Scientist: The target is the putative cysteine protease YraA from Pseudomonadota, with this sequence: MAQRVMILATDGFEQSELTGPKERLEQAGYETVVVSPQDGEIRGWNGGDWGDKVKVDLPLDEAEAGEFDAIVMPGGQINPDKLRLEDKAIKLVRDFNASGKPVAAICHAPWLLIEADIVRGKTATSWPSVRKDLENAGANVVDKEAAVDGNIITSRNPDDIPAFSQAIITALEKVRASEPA

The starting minibinder is: MKKYKLTPEQQEVFDYEEKKLKDQVERQYKEGLSSEETYEKDRKQISSQFSGLGFLSEENIDFLFDTRKEEFKNQ

Predicted structure:
């Protein structure tokens, strides 16, 4: 049975931080489902040109953590800054964390972990402007391409996408290996 | 699609924000909280973000402006 990964995003996501992990997870055999409060499509941003549109597979209002094996949150300054205002988005993050499933956030997306109040005592990283926010939320902030502490996976910027994606895959493989045949 | 043209007020606020972020990245490096490699990458990414604002929708530009303008006004 193929494991399903939620990609939680809205308009203004960092283009490569959504498409990169999505492609790597799909190549590894995982189904990805883009969840958003926005209907139809969301548009990325790549800093120097038009971002691509990505289809929204499932409305945020209909999404439940129990239907998925991990949550992945791409960055972009706009995307997580909007999502942290969505009570249902923050509830999802809390639900994934409470179930012990992988919770992965890159770049500015750790704002969502902070808003969910799930990083106290955890080793984590982020985009540099978010590092103080992580510290104030009680995290042990590091400068690493992927910081893994239990089910919490964090990374800094687009250059970290390979390490970020691999950490998610490794976490999902551990879940699969512990399942009954 | 047509690139959005920033208003003079928007440009002032975003120039201030860009400088603030670059100062933060530099301070973190000087304090030993990031490697030189991370510092150089972060500076480049900040520049790319601000040079690319015209490729955002008007709604997203308004969101960024509204959330940053108050700090600029208090300078």
């Amino acid at each position: 049975m193929a494991q399903r990964v939620m990609i939680l995003a809205t308009d203004g996501f960092e283009q490569s931080e959504l498409t990169g992990p999505k492609e790597r997870l799909e190549q590894a055999g995982y189904e990805t489902v883009v969840v958003s409060p926005q209907d139809g499509e969301i548009r990325g941003w790549n800093g120097g040109d038009w971002g691509d549109k990505v289809k929204v597979d499932l409305p945020l209002d209909e999404a439940e953590a129990g239907e998925f094996d991990a949550i992945v949150m791409p960055g972009g300054q706009i995307n997580p800054d909007k999502l942290r205002l969505e009570d249902k988005a923050i509830k999802l993050v809390r639900d994934f964390n409470a179930s012990g499933k992988p919770v992965a956030a890159i770049c500015h997306a750790p704002w969502l972990l902070i808003e969910a109040d799930i990083v106290r005592g955890k080793t984590a990283t982020s985009w540099p402007s978010v590092r103080k926010d992580l510290e104030n939320a009680g995290a042990n902030v590091v400068d690493k391409e992927a910081a893994v502490d239990g089910n919490i996976i964090t990374s800094r910027n687009p250059d970290d996408i390979p390490a970020f994606s691999q950490a998610i895959i490794t976490a999902l493989e551990k879940v699969r290996a512990s399942e009954p045949a | 699609m047509k690139k959005y043209k920033l208003t003079p007020e928007q440009q002032e606020v975003f120039d201030y924000e860009e400088k603030k972020l670059k100062d933060q990245v530099e301070r973190q490096y000087k304090e030993g909280l990031s490697s030189e490699e991370t510092y150089e990458k972060d500076r480049k990414q900040i520049s790319s973000q601000f040079s690319g604002l015209g490729f955002l929708s008007e709604e997203n530009i308004d969101f960024l402006f509204d959330t940053r303008k108050e700090e600029f006004k208090n300078q």

Colleague: Every structure and outcome here is computed, and nothing comes from a binding measurement.

Scientist: What happens with I46V/L64D, in the binder's second and third helices?

Colleague: Predicted binding is reduced. In the parent sequence, Ile46 rests against target Trp127 and Leu64 against target Ile78, whereas the mutant cannot be placed reliably. Shortening one hydrophobic side chain and putting a charge in place of the other could weaken both patches, but their effects cannot be separated.

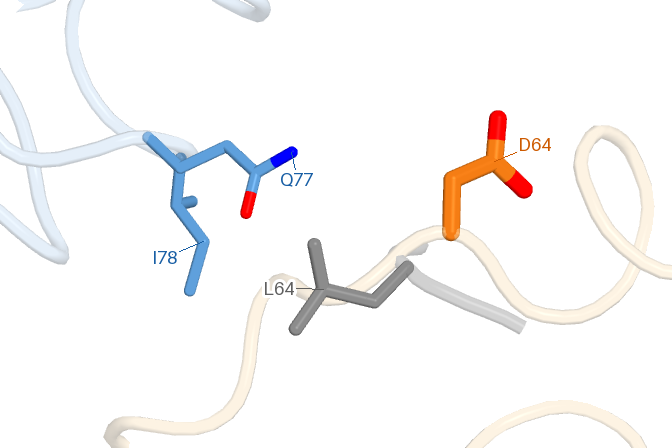
L64D overlaid on the parent pose near Gln77 and Ile78, with the old side chain gray, the new one orange and target residues blue. Dashes in these pictures mark polar contacts in a single prediction; the discussion ignores those that don't recur across predictions.

Scientist: And L64I alone?

Colleague: That is probably a predicted loss, so Leu64 stays. Leucine touches target Ile78, while isoleucine leaves the binding pose uncertain. Both are hydrophobic and equal in size, so shape may matter here too.

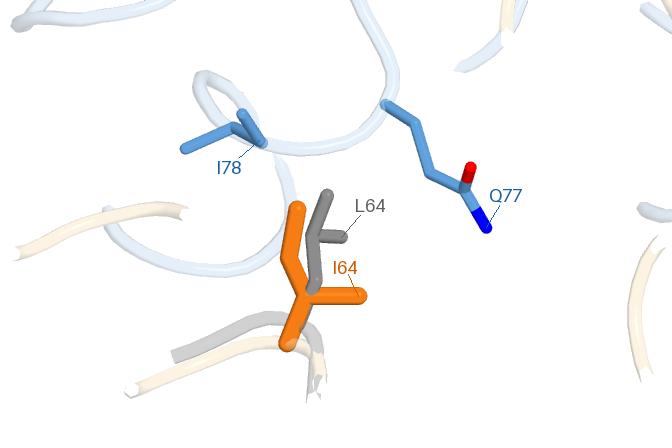
L64I overlaid on the parent pose, beside target Gln77 and Ile78.

Scientist: What about L21I/L56I, in the first helix and the loop before the third?

Colleague: It gives a large predicted gain and becomes the parent sequence. Binder Leu21 only grazes target Ser129, while Ile21 settles against it. Binder Ile56 keeps the leucine's partners, target Trp45 and Ile78. Branching closer to the backbone may improve the fit at either site, though neither mutation can take the credit alone.

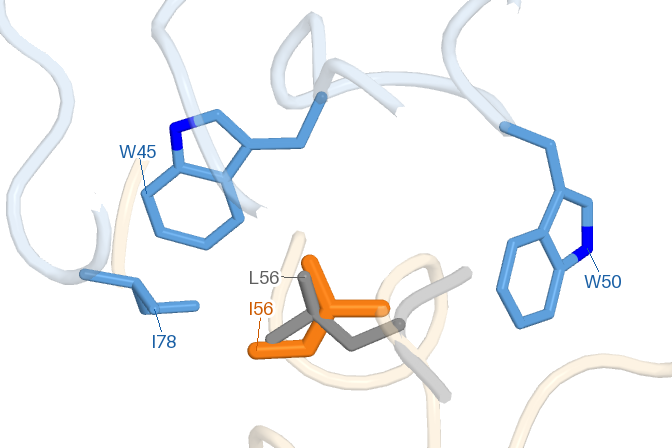
L56I with target Trp45, Trp50 and Ile78.

Scientist: How does K2T fare, in the binder's N-terminal loop?

Colleague: It underperforms in silico, and Lys2 is kept. Lysine and threonine both make only glancing contact with target Trp50, so the contacts do not explain the difference.

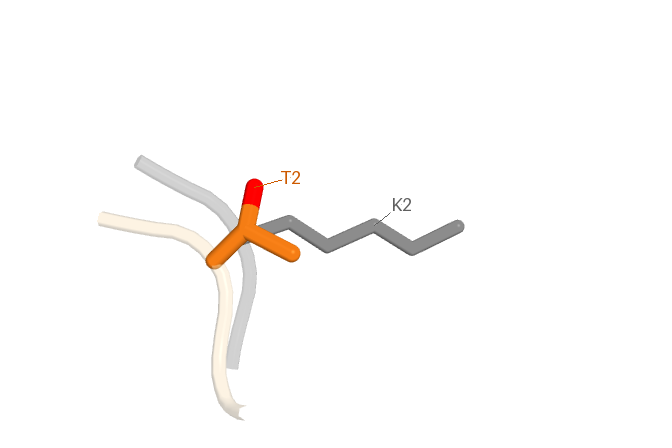
K2T, with no target residue close enough to be drawn.

Scientist: What does Q28Y do in the first helix?

Colleague: Predicted binding is greatly reduced. Binder Gln28 hydrogen-bonds to the backbone of target Pro128, and with tyrosine no dependable pose emerges. A bulky, rigid ring presumably cannot present a hydrogen-bond donor where the flexible amide does. Gln28 stays.

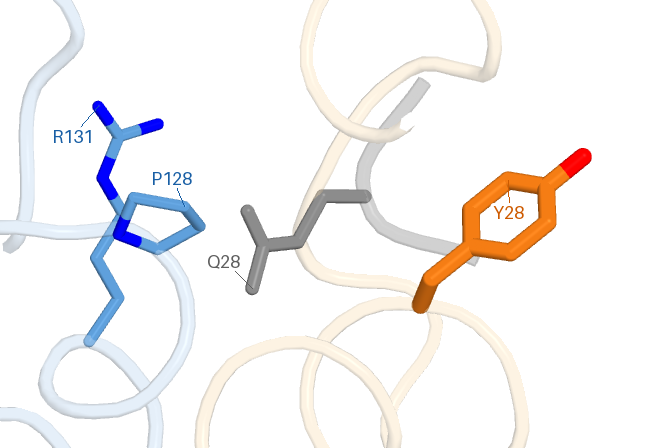
Q28Y overlaid on the parent pose, with target Pro128 and Arg131.

Scientist: And Q24S, one helical turn earlier?

Colleague: This design is a poorer predicted binder and is set aside. Binder Gln24 brushes target Ser129, while serine has no consistent contact with the target. Glutamine's length and shape may suit this spot, although so light a contact is thin evidence.

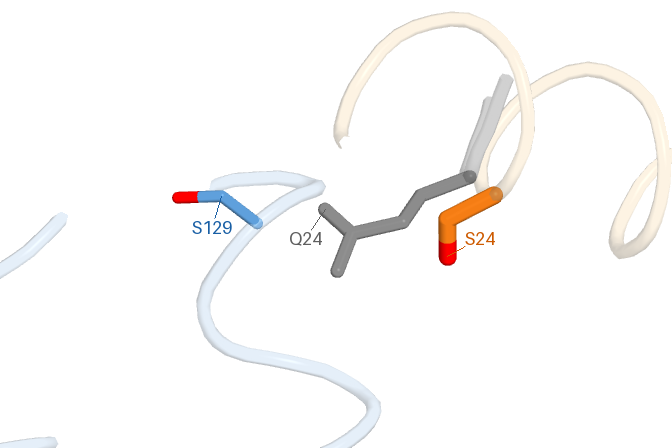
Q24S beside target Ser129.

Scientist: What about Q24Y at the same position?

Colleague: That brings a large predicted loss. The light contact with target Ser129 gives way to an uncertain pose for the whole binder. With both a small side chain and a large ring falling short, I infer that the site prefers something slender with glutamine's reach.

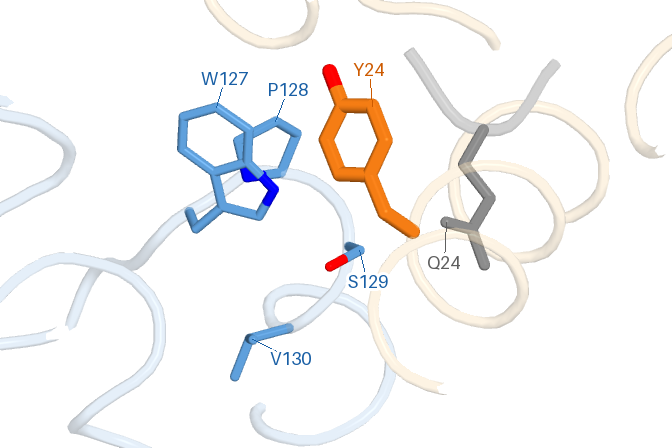
Q24Y overlaid on the parent pose, with target Trp127, Pro128, Ser129 and Val130.

Scientist: How does F55K compare, in the loop after the second helix?

Colleague: It is a far poorer predicted binder. Binder Phe55 lies across target Gly48, Asp49 and Trp50. Lysine forms a salt bridge with Asp49 but gives up the neighbours on either side. The charge pair apparently cannot replace a flat ring covering this target loop, so Phe55 remains.

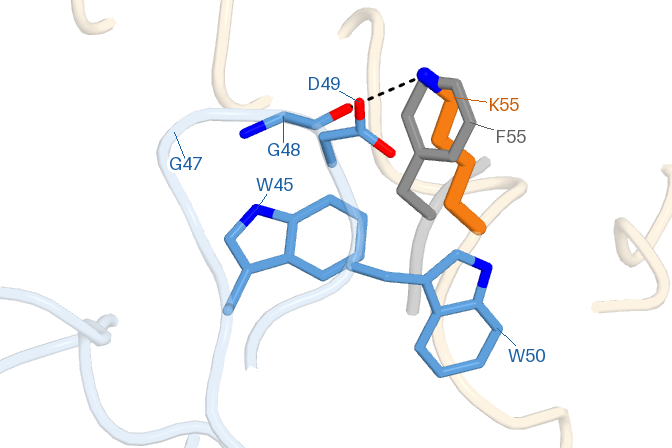
F55K with target Trp45, Gly47, Gly48, Asp49 and Trp50.

Scientist: What is the effect of M1E, at the binder's N-terminus?

Colleague: Predicted binding is sharply reduced, and Met1 is retained. Methionine nestles against target Arg43 and Trp50, with a backbone hydrogen bond to the latter. Glutamate might seem a natural partner for arginine, yet this design has no reliable placement. Methionine's flexible, nonpolar chain may be what fits here.

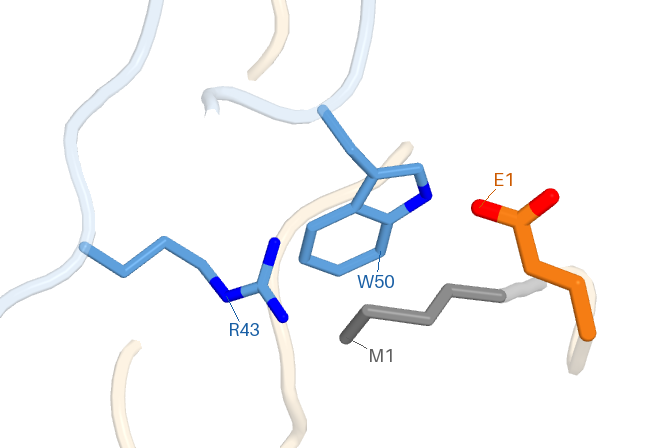
M1E overlaid on the parent pose, near target Arg43 and Trp50.

Scientist: And R68Y, in the third helix?

Colleague: It underperforms badly in silico and is dropped. Binder Arg68 forms a salt bridge with target Asp81, while the tyrosine design has no trustworthy pose. Tyrosine lacks the positive charge needed for that pairing, a plausible reason for the loss.

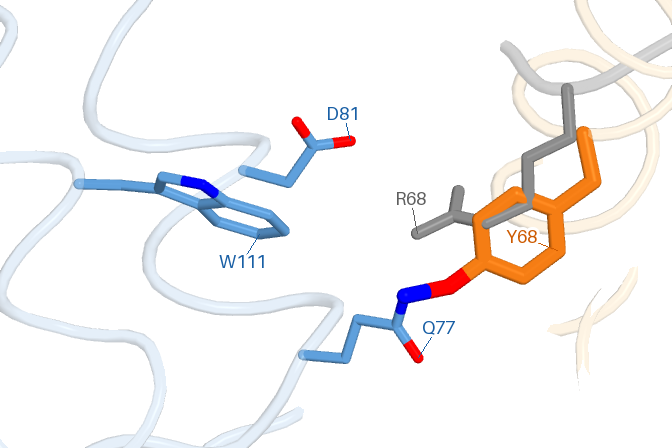
R68Y with target Gln77, Asp81 and Trp111.

Scientist: What does S34R do, in the loop between the first two helices?

Colleague: The result is a large predicted loss, so Ser34 stays. Serine only skims target Arg131 and Asp143. Arginine reaches target Pro128 but brings its positive charge close to Arg131. Hydrogen bonds also disappear from binder Ser35, Thr38 and Gln49 to target Asp143, Arg156 and Gln77, respectively. Repulsion or added bulk may be shifting the binder well beyond this loop.

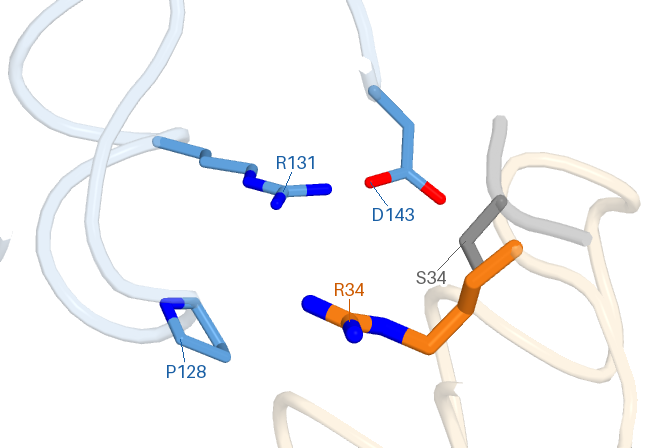
S34R with target Pro128, Arg131 and Asp143.

Scientist: How about S57E, in the loop before the third helix?

Colleague: Predicted binding is improved, and this design becomes the parent sequence. Binder Ser57 hardly reaches target Trp50. Glutamate lies against that ring and forms a salt bridge with target Arg43. Its length and negative charge both seem useful, and replacing serine sacrifices little contact.

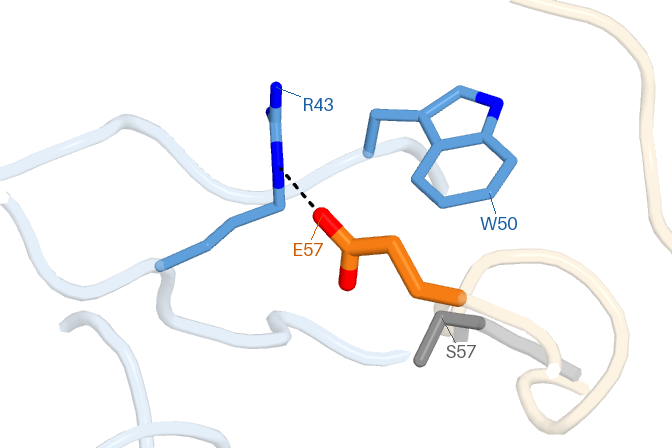
S57E with target Arg43 and Trp50.

Scientist: On that parent sequence, what does M1Y do?

Colleague: It is a poorer predicted binder. Tyrosine still touches target Trp50 but loses methionine's backbone hydrogen bond to it and the contact with target Arg43. Elsewhere, gains such as a hydrogen bond from binder Asp42 to target Asn157 come with losses such as binder Ile21 against target Ser129. The ring may fit less well than a flexible chain, and Met1 stays.

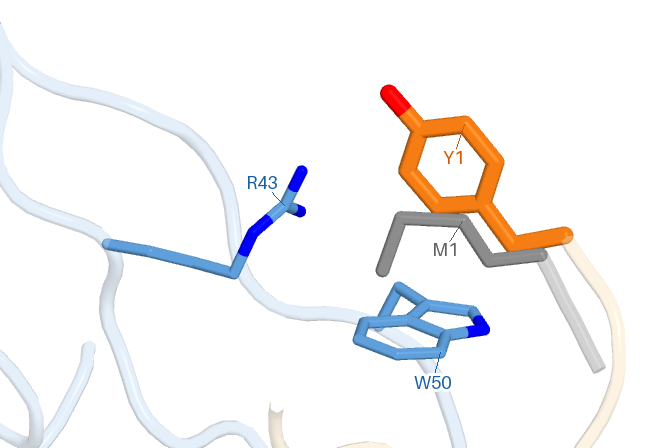
M1Y with target Arg43 and Trp50.

Scientist: And Q24N, back in the first helix?

Colleague: That is a predicted loss, leaving Gln24 in place. Instead of brushing target Ser129, asparagine meets target Lys132. Binder Arg27 and Gln28 engage target Glu135, though Arg27 also approaches the like-charged Lys132. Meanwhile, binder Val25 leaves target Pro128, and binder Met1 loses part of its hold. Even this modest shortening appears to favor a different seating of the helix.

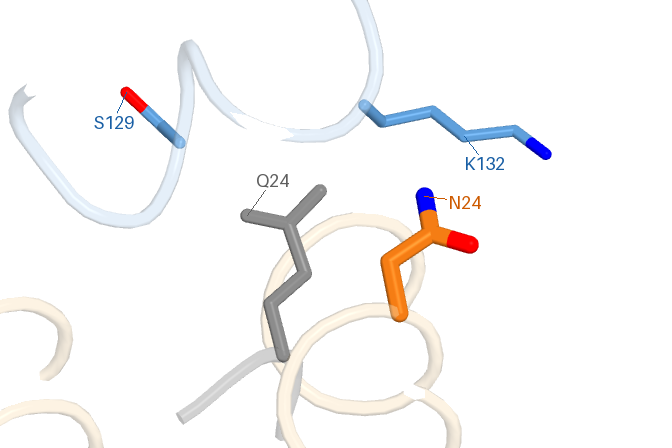
Q24N with target Ser129 and Lys132.

Scientist: What happens with S35T/I56L, in the loops connecting the helices?

Colleague: The pair underperforms in silico, and neither is kept. Binder Thr35 preserves serine's backbone hydrogen bond to target Asp143, and Leu56, like isoleucine, contacts target Trp45 and Ile78. Elsewhere, binder Gln45 trades target Asn157 for Pro158, and binder Leu64 loses target Gln77. The result fits a preference for Ile56 but does not isolate it, and the local contacts offer no clear explanation.

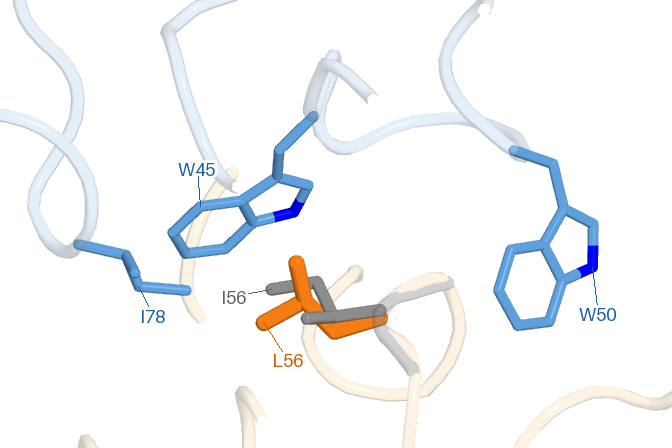
I56L with target Trp45, Trp50 and Ile78.

Scientist: How does Q45M fare, in the second helix?

Colleague: It outperforms the parent sequence in silico and is carried forward. Binder Gln45 contacts target Trp127 and Asn157; methionine keeps both and extends to Pro158 and Asp159. Binder Leu33 also gains contact with target Val141, and binder Gly52 a backbone hydrogen bond to target Trp45. A pliable, nonpolar chain probably suits the tryptophan and proline surfaces better than an amide does.

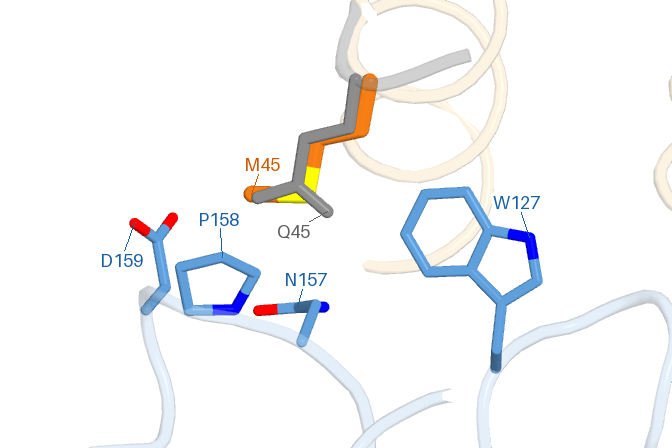
Q45M with target Trp127, Asn157, Pro158 and Asp159.

Scientist: Which design comes out best overall?

Colleague: The one carrying L21I/Q45M/L56I/S57E, a far better predicted binder than the start, with a confidently modelled interface. Its sequence is: MKKYKLTPEQQEVFDYEEKKIKDQVERQYKEGLSSEETYEKDRKMISSQFSGLGFIEEENIDFLFDTRKEEFKNQ

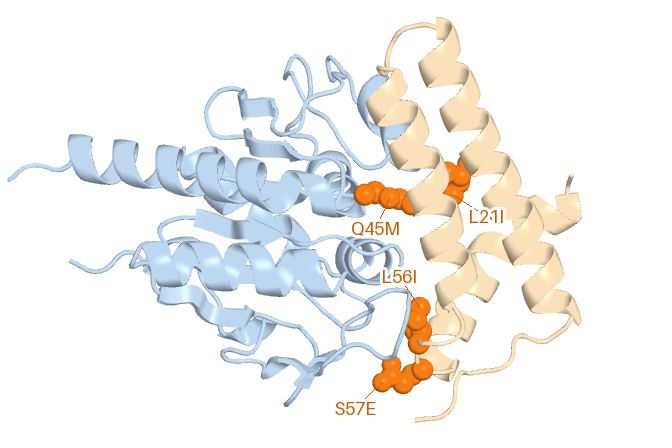
The whole final complex, with the target pale blue, the binder pale orange and side chains that differ from the start as orange spheres.

Scientist: So what does this target want from a binder?

Colleague: The predictions favor well-fitted nonpolar side chains around the target's tryptophans. Binder Met1 and Phe55 cover target Trp50, binder Leu53 and Ile56 meet target Trp45, and binder Met45 and Ile46 sit against target Trp127. Isoleucines at binder positions 21 and 56 are favored as a pair, and leucine is probably preferred at 64.

They also favor polar groups that reach a matching partner: binder Glu57 for target Arg43, binder Arg68 for target Asp81, and binder Gln28 for the backbone of target Pro128. Binder Ser35 and Thr38 add hydrogen bonds to target Asp143, while glutamine does best among the residues tried at binder position 24.

The predictions argue against tyrosine at binder positions 1, 24, 28 and 68, and against arginine at 34, next to target Arg131. They also disfavor trading the packing of binder Met1 or Phe55 for a charge, even when the target offers an opposite charge nearby.